# Mutating a nanobody against bovine interferon beta-2

The target was interferon beta-2 from Bos taurus: RSYSLLRFQQRRSLALCQKLLRQLPSTPQHCLEARMDFQMPEEMKQAQQFQKEDAILVIYEMLQQIFNILTRDFSSTGWSETIIEDLLEELYEQMNHLEPIQKEIMQKQNSTMGDTTVLHLRKYYFNLVQYLKSKEYNRCAWTVVRVQILRNFSFLTRLTGYLRE

The starting nanobody, numbered sequentially rather than by an antibody scheme, was: QLQLQESGPGLVKPSETLSLTCTVSGGSSSRVFAAVGWIRQPPGKGLEWIGHIFAGRNTNYNPSLENRVTISVDTSKNQFSLKLSSVTAADTAVYYCARGSLASIGSSEPRIAYRGQGTLVTVSS

Predicted starting complex, target first:
């Protein structure tokens, strides 16, 4: 199955998402003492070994998780609601493009590598949400999470490269 | 330009189900359906949020109505719908379909980004 159109659409979408996220204010100086480092699952270091279908499952999961995070209360940040609105709309559209393909893969594929990676991603994103909650969604916690989401988009851009013919 | 248009019966008998459809037209994109829902204005009262559906399938209904409300989406027809069961005269209102602001979706009452012109539904024998 060819994923060339999907690859093109996703890469363009991810570039826009990164651009939008970078327009939000950078980390305030007083937030440096609240810095946290969240590590993505080890499997992501070996993403070049993913089958095309596993990459799609991972991309879909990551987009859903980022959407989920960005719908949480960011009012403490003073971030532009227009920028967040545009970002969420873009994520929603790309999830819609992936959803029928992801469902077809889940019906046909009995891969444990893709399933295990998705479970580890869910833990990583659960930890990001728990961090936000533990900080009562304050501005500094959001700046840490923004950095993580930017790294996530960079990784997602690399994953779309594995959707080649 | 994006338009939201309500349609459905203007008169509903008590105890029956009120059923409305919102049709999305104009230079619209599939992105409208990221957060869609319904509001109403009873005679002489302010706007009352009914509920919305977002991220394709997540629903958030007004707790006072949640047992009687269903909101559904049919993107293939560019439509979404409201069903309100077991209506009484208290359900007489102008009903508006709406697109909610995604940036406020995490709140208990998401802000309305756009709405239709409204349609009066009267519950009467």
């Amino acid at each position: 199955r060819s994923y060339s159109l999907l690859r093109f659409q996703q890469r363009r979408s991810l570039a826009l998402c990164q651009k939008l996220l970078r327009q939000l204010p950078s980390t305030p100086q007083h937030c440096l003492e609240a810095r946290m480092d969240f590590q993505m699952p080890e499997e992501m270091k070996q993403a070049q070994q993913f089958q095309k279908e596993d990459a799609i499952l991972v991309i879909y999961e990551m987009l859903q998780q980022i959407f989920n995070i960005l719908t949480r209360d960011f009012s403490s940040t003073g971030w532009s609601e227009t920028i967040i609105e545009d970002l969420l709309e873009e994520l929603y559209e790309q999830m819609n493009h992936l959803e029928p393909i992801q469902k077809e893969i889940m019906q046909k594929q009995n891969s444990t590598m893709g399933d295990t990676t998705v479970l580890h991603l869910r833990k990583y994103y659960f930890n990001l949400v728990q961090y936000l909650k533990s900080k009562e969604y304050n501005r500094c916690a959001w700046t840490v999470v923004r950095v993580q989401i930017l790294r996530n988009f960079s990784f997602l851009t690399r994953l779309t490269g594995y959707l080649r013919e | 330009q994006l338009q939201l248009q309500e349609s459905g019966p203007g008169l509903v008998k008590p105890s029956e189900t009120l059923s409305l459809t919102c049709t999305v037209s104009g230079g619209s994109s599939s992105r409208v359906f990221a957060a869609v829902g319904w509001i109403r204005q009873p005679p002489g009262k302010g706007l009352e949020w009914i509920g919305h559906i977002f991220a394709g399938r997540n629903t958030n209904y007004n707790p006072s109505l949640e047992n009687r409300v269903t909101i559904s989406v049919d993107t293939s027809k560019n439509q979404f719908s409201l069903k309100l069961s077991s209506v009484t005269a208290a359900d007489t209102a102008v009903y508006y379909c709406a697109r909610g602001s995604l940036a406020s979706i995490g709140s208990s009452e998401p802000r309305i980004a756009y709405r239709g012109q409204g349609t009066l539904v009267t519950v009467s024998s």

All structures and binding outcomes described here were predicted by computation, and none was measured in an experiment.

## Mutant 1: F54N/S107L/S108P

F54N/S107L/S108P scored below the starting design, which remained the template, the best design so far and the base for further mutations. None of the original residues had touched the target consistently. In CDR2, the new Asn54 rested against target Phe67 and hydrogen-bonded to Thr71. In CDR3, Leu107 lay against target Asp73, while Pro108 found no partner.

Elsewhere, the salt bridges from binder Arg31 to target Glu90 and from binder Arg57 to target Glu99 disappeared, although Arg31 gained one to Glu89. A hydrophobic leucine beside a carboxylate may have been unfavorable, but its effect was not isolated.

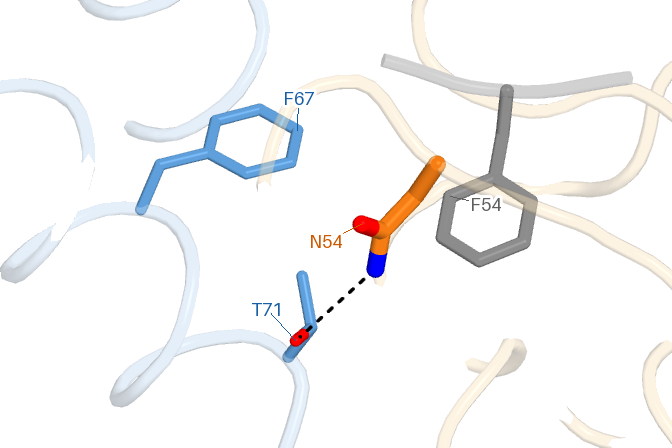
F54N is shown with the old side chain in gray, the new one in orange, and target Phe67 and Thr71 in blue. The close-ups each come from a single predicted structure, whose polar contacts are dashed; the discussion ignores those that don't recur across predictions.

## Mutant 2: L102Y/A103V

The L102Y/A103V mutant was predicted to bind far worse than the template. Before mutation, CDR3 residue Leu102 had nestled against target Glu85, Leu88 and Glu89, and its neighbor Ala103 against target Phe74, Glu81 and Ile84. Both had hydrogen-bonded to Glu85 through their backbones.

The mutant could not be placed reliably on the target. Both side chains had grown, so they may have crowded a closely fitted stretch of the loop.

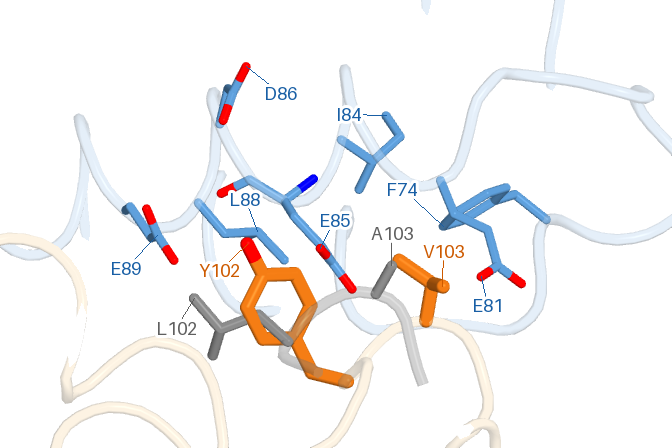
L102Y/A103V appears with target residues including Phe74, Ile84, Glu85 and Leu88.

## Mutant 3: R99N

R99N alone made the modelled interaction much weaker. Arg99 in CDR3 had formed salt bridges with target Glu85 and Glu89, a helical turn apart, and with asparagine no dependable binding arrangement emerged. Asparagine is short and neutral, which suggested that these glutamates called for arginine's reach, its positive charge or both.

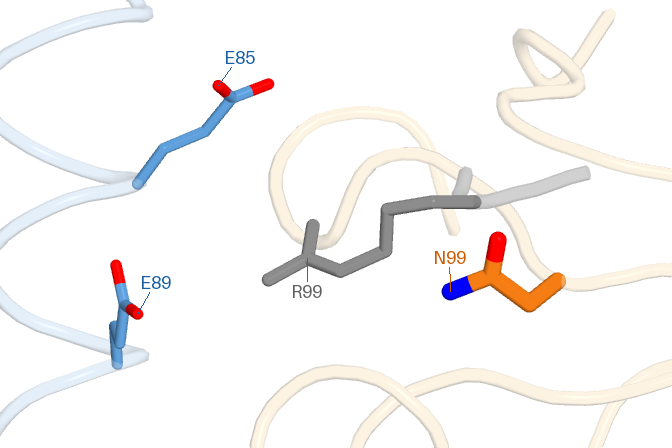
R99N is drawn beside target Glu85 and Glu89.

## Mutant 4: A55Y/S107R/A113K

A55Y/S107R/A113K was predicted to be beneficial and became the new template. In CDR2, Ala55 had touched only target Phe67. The larger Tyr55 spread across target Gln64, Phe67, Tyr92 and Met95 and hydrogen-bonded to Gln64, a natural role for a ring with a polar tip.

Binder positions 107 and 113 had lacked stable partners. Now Arg107 formed salt bridges with target Asp73 and Glu81, and Lys113 with target Glu85 and Glu89. Broader packing and complementary charge plausibly outweighed the lost bridge from binder Arg57 to target Glu99, though no single mutation could be credited.

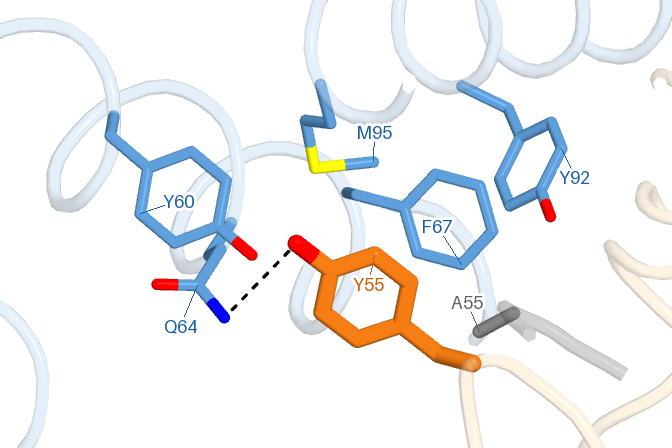
A55Y is shown among target Tyr60, Gln64, Phe67, Tyr92 and Met95.

## Mutant 5: K113Y

K113Y scored far below the new template. Binder Lys113 had paired with target Glu85 and Glu89, whereas the neutral Tyr113 hydrogen-bonded to target Glu81. The nanobody shifted, and its Arg31 exchanged salt bridges with target Glu90 and Glu93 for one with Asp86.

Because the starting design had managed with alanine at 113, the ring's bulk probably contributed along with the loss of charge. Lys113 was retained.

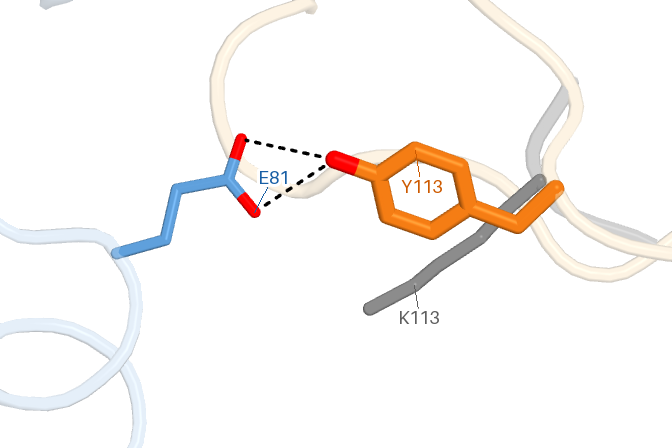
K113Y is shown near target Glu81, with the old binder overlaid on the new pose.

## Mutant 6: G106N/R111K

With G106N/R111K the modelled interaction got stronger, and both CDR3 mutations entered the template. Gly106 had only grazed target Thr71, but Asn106 hydrogen-bonded to both its backbone and its side chain, as suits an amide that can donate and accept. Lys111 preserved the salt bridge that Arg111 had made to target Glu81, while binder Ala103 lost its packing against target Glu85.

The added hydrogen bonds offered the likeliest explanation, although G106N was not tested alone.

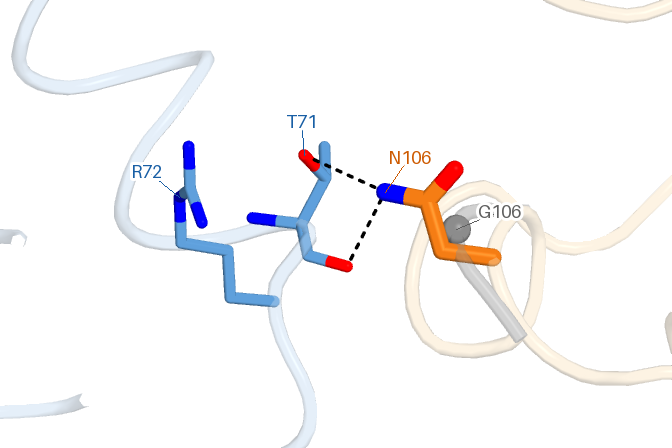
G106N appears alongside target Thr71 and Arg72.

## Mutant 7: A34I

A34I was expected to hurt binding and was not kept. Ala34 in CDR1 had sat against target Tyr92, and isoleucine reached Glu89 as well. Other contacts gave way, however: binder Tyr55 lost its packing with target Phe67, binder Ile105 left target Thr71, and binder Arg107 lost its bridge to target Glu81. Isoleucine branches close to the backbone, and that shape may have disturbed the fit of the other loops.

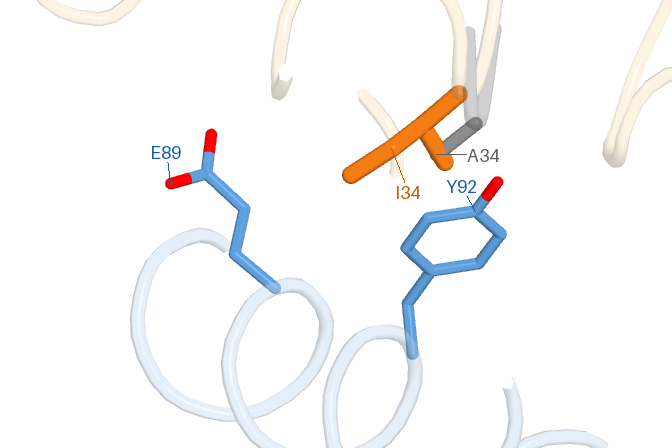
A34I is drawn with target Glu89 and Tyr92.

## Mutant 8: L102T

The single mutation L102T was predicted to be strongly deleterious. In the template, Leu102 lay along target Glu85, Leu88 and Glu89, with its backbone hydrogen-bonded to Glu85. The threonine mutant yielded no trustworthy complex.

Being shorter and more polar, threonine probably could not cover Leu88 and the aliphatic stems of the glutamates. Together with the less direct evidence of L102Y/A103V, this pointed to a need for a hydrophobic side chain of about leucine's size.

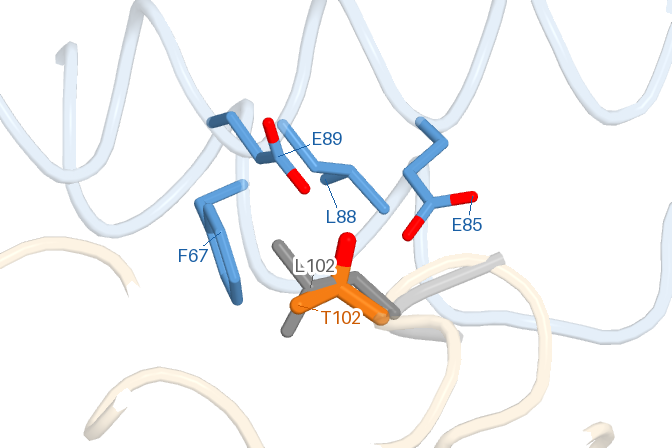
L102T is shown with target Phe67, Glu85, Leu88 and Glu89.

## Mutant 9: R107E/K111R

R107E/K111R greatly weakened the modelled interaction, leaving the template unchanged. Binder Arg107 had bridged target Asp73 and Glu81, but Glu107 held no lasting contact. Arg111 still paired with Glu81, as lysine had. The nanobody moved, separating its Ala34 from target Tyr92 and taking its Arg31 from target Glu89 and Glu90 to Asp86.

Earlier templates had accommodated Arg111, so repulsion between Glu107 and the acidic surface was the more probable cause.

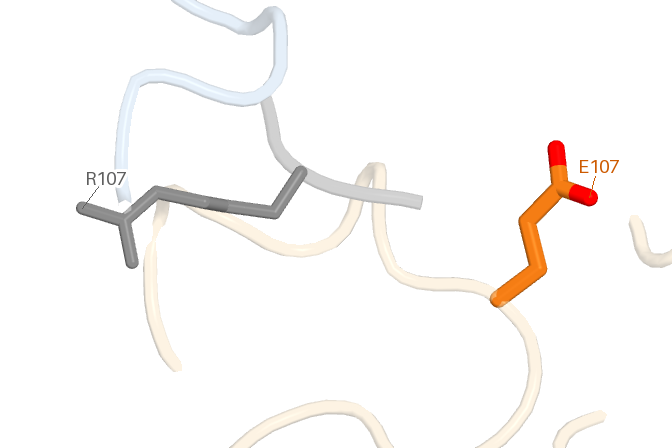
R107E is shown with the old binder overlaid on the new pose and no target residue near enough to draw.

## Mutant 10: S30A/K111E/K113H

The S30A/K111E/K113H mutant scored far below the template. Binder Glu111 lost the lysine's salt bridge to target Glu81. His113 only brushed Glu81, whereas Lys113 had leaned on target Glu85 and paired with Glu89. In CDR1, Ala30 settled against target Tyr92, which serine had scarcely reached, and the binding orientation changed.

Replacing the lysines with an acid and a mostly neutral ring probably undermined attraction to the target's glutamates, though each mutation's share was unknown.

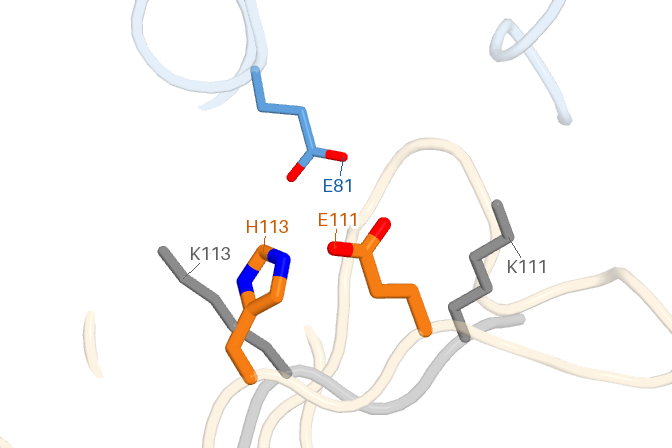
K111E/K113H appears near target Glu81, with the old binder superimposed on the new pose.

## Mutant 11: S29T/R107L/K111R

S29T/R107L/K111R was expected to hurt binding severely, and none of it was carried forward. In the template, Ser29 had no regular partner, Arg107 paired with target Asp73 and Glu81, and Lys111 also paired with Glu81. The mutant's placement was too uncertain for its contacts to be read.

Leucine cannot form salt bridges, making R107L the leading suspect beside two conservative changes. However, K111R accompanied both replacements of Arg107 and could have contributed.

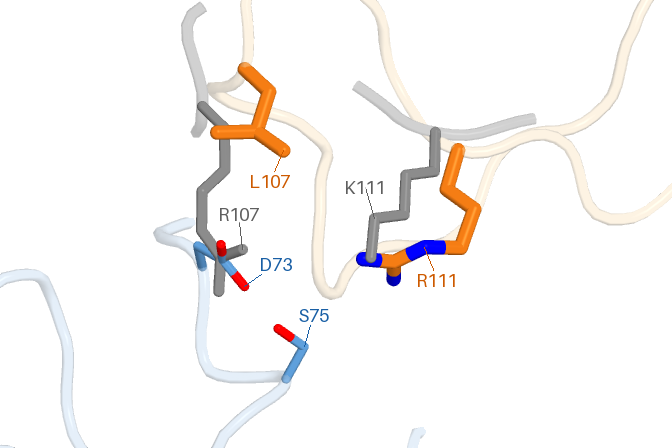
R107L/K111R is drawn with target Asp73 and Ser75, with the old binder overlaid on the new pose.

## Mutant 12: S30K/A103F/N106Q

Predicted binding was far worse with S30K/A103F/N106Q, so the template stood. Binder Ala103 had fitted against target Phe74 and Ile84, Asn106 had hydrogen-bonded to target Thr71, and Ser30 had only skimmed target Tyr92 and Glu93.

No reliable arrangement was found for the mutant. Like L102Y/A103V, it enlarged residue 103, suggesting limited room there, although other mutations were present both times. The longer Gln106 might also have misplaced its amide.

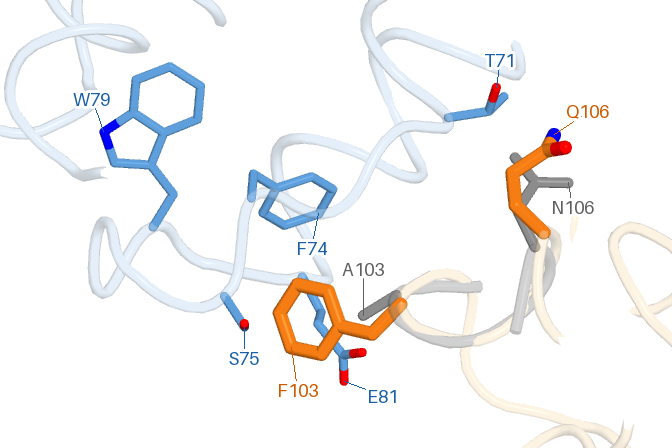
A103F/N106Q is shown with target Thr71, Phe74, Ser75, Trp79 and Glu81, with the old binder superimposed on the new pose.

## Mutant 13: S104T

S104T scored above the template and was carried forward. Ser104 in CDR3 had made no consistent contact, and Thr104 came only into marginal contact with target Glu81. The contacts therefore did not explain the gain. Threonine keeps the hydroxyl and adds a methyl group, which might have steadied the loop.

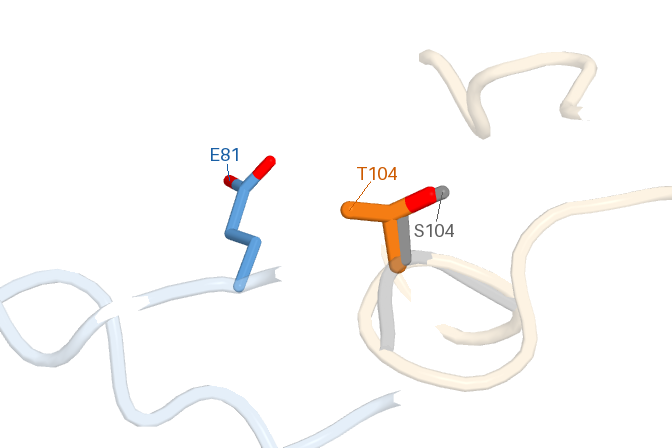
S104T appears beside target Glu81.

## Mutant 14: A34W/Y55L

A34W/Y55L was predicted to be roughly neutral and was not adopted. Binder Trp34 covered target Glu89, Tyr92 and Glu93, where alanine had met only Tyr92. Leu55 kept contact with target Phe67 and Tyr92 but lost tyrosine's packing against Met95 and its hydrogen bond to Gln64.

A gain at one position may have offset a loss at the other. The tolerance of tryptophan in this pair also argued against size alone as the problem with A34I.

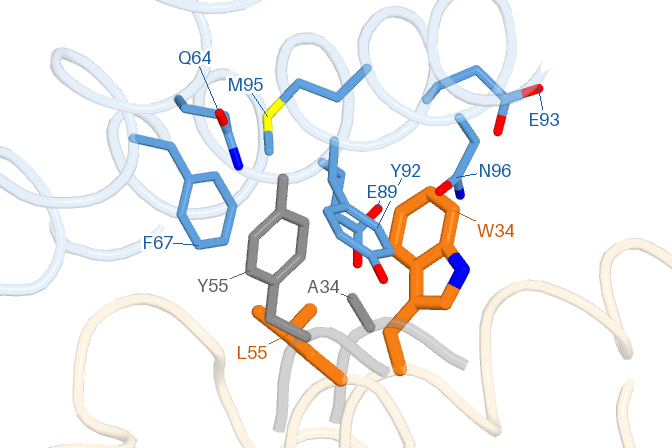
A34W/Y55L is shown with target residues including Gln64, Phe67, Glu89, Tyr92, Glu93 and Met95.

## Mutant 15: Y55M/T104N/I105H

The modelled interaction got weaker with Y55M/T104N/I105H, and the template was kept. Like leucine, binder Met55 touched target Phe67 and Tyr92 without engaging Gln64 or Met95. Asn104 went well beyond threonine's light contact, hydrogen-bonding to target Glu81 and the backbones of Thr71 and Phe74. His105 replaced isoleucine's packing against target Thr71 with a hydrogen bond between backbones.

Meanwhile, binder Arg31 lost its bridges to target Glu89 and Glu93, and binder Ser101 its hydrogen bond to target Glu85. Polar groups must shed water to pair up, so the new bonds may not have repaid these losses.

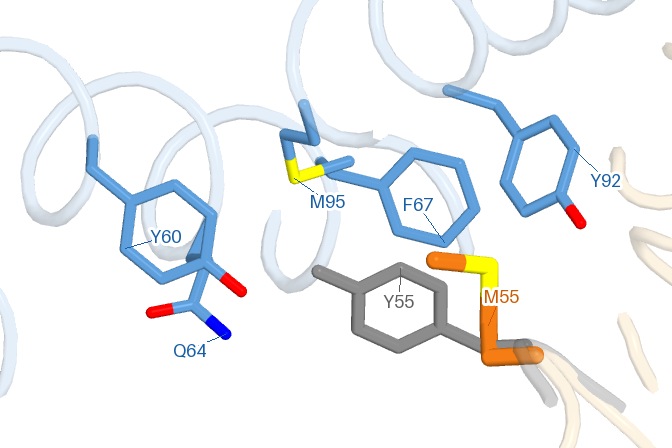
Y55M is drawn among target Tyr60, Gln64, Phe67, Tyr92 and Met95.

## Mutant 16: S108P

S108P scored about level with the template, which kept its serine. Neither residue at this CDR3 position engaged the target consistently, and the loop apparently tolerated proline's restricted backbone. This suggested that the decline with F54N/S107L/S108P had come from the other two mutations, although the template had since changed.

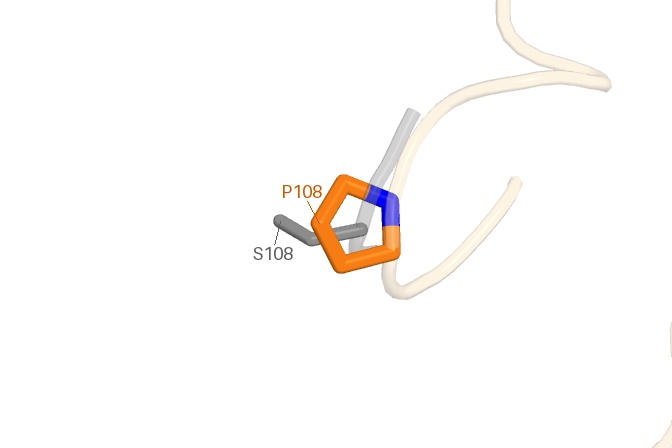
S108P is shown with no target residue close enough to be included.

## The final design

The best design overall was mutant 13, which carried A55Y/S104T/G106N/S107R/R111K/A113K. It was predicted to bind far better than the starting nanobody, and its interface was modelled with confidence.

Its sequence was: QLQLQESGPGLVKPSETLSLTCTVSGGSSSRVFAAVGWIRQPPGKGLEWIGHIFYGRNTNYNPSLENRVTISVDTSKNQFSLKLSSVTAADTAVYYCARGSLATINRSEPKIKYRGQGTLVTVSS

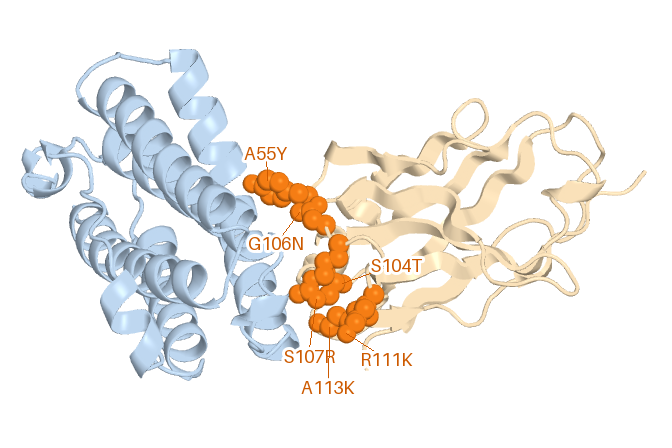
The whole final complex is shown with the target in pale blue, the binder in pale orange and the side chains that differ from the start as orange spheres.

## What this target wanted from a binder

Above all, the predictions favored positive side chains facing the target's acidic surface. In CDR3, Arg99 and Lys113 met target Glu85 and Glu89, Arg107 met target Asp73 and Glu81, and Lys111 also met Glu81. Arg31 in CDR1, never itself mutated, extended the pattern to target Glu89, Glu90 and Glu93.

Between these charges, the favored binder had a close-fitting loop, with hydrophobic leucine at 102 against target Leu88, small alanine at 103 against target Phe74 and Ile84, threonine at 104, and a hydrogen-bonding asparagine at 106 beside target Thr71. Tyrosine at binder position 55 suited the target's Phe67, Tyr92 and Met95 patch while also reaching Gln64.

The predictions argued against neutralizing or reversing the CDR3 charges, replacing Leu102 with threonine, and putting isoleucine at 34. On the evidence of combined mutations, they also disfavored larger side chains at 102 and 103. Added contacts tended to be favored only when the existing network around the target's Glu81 to Glu93 helix stayed largely intact.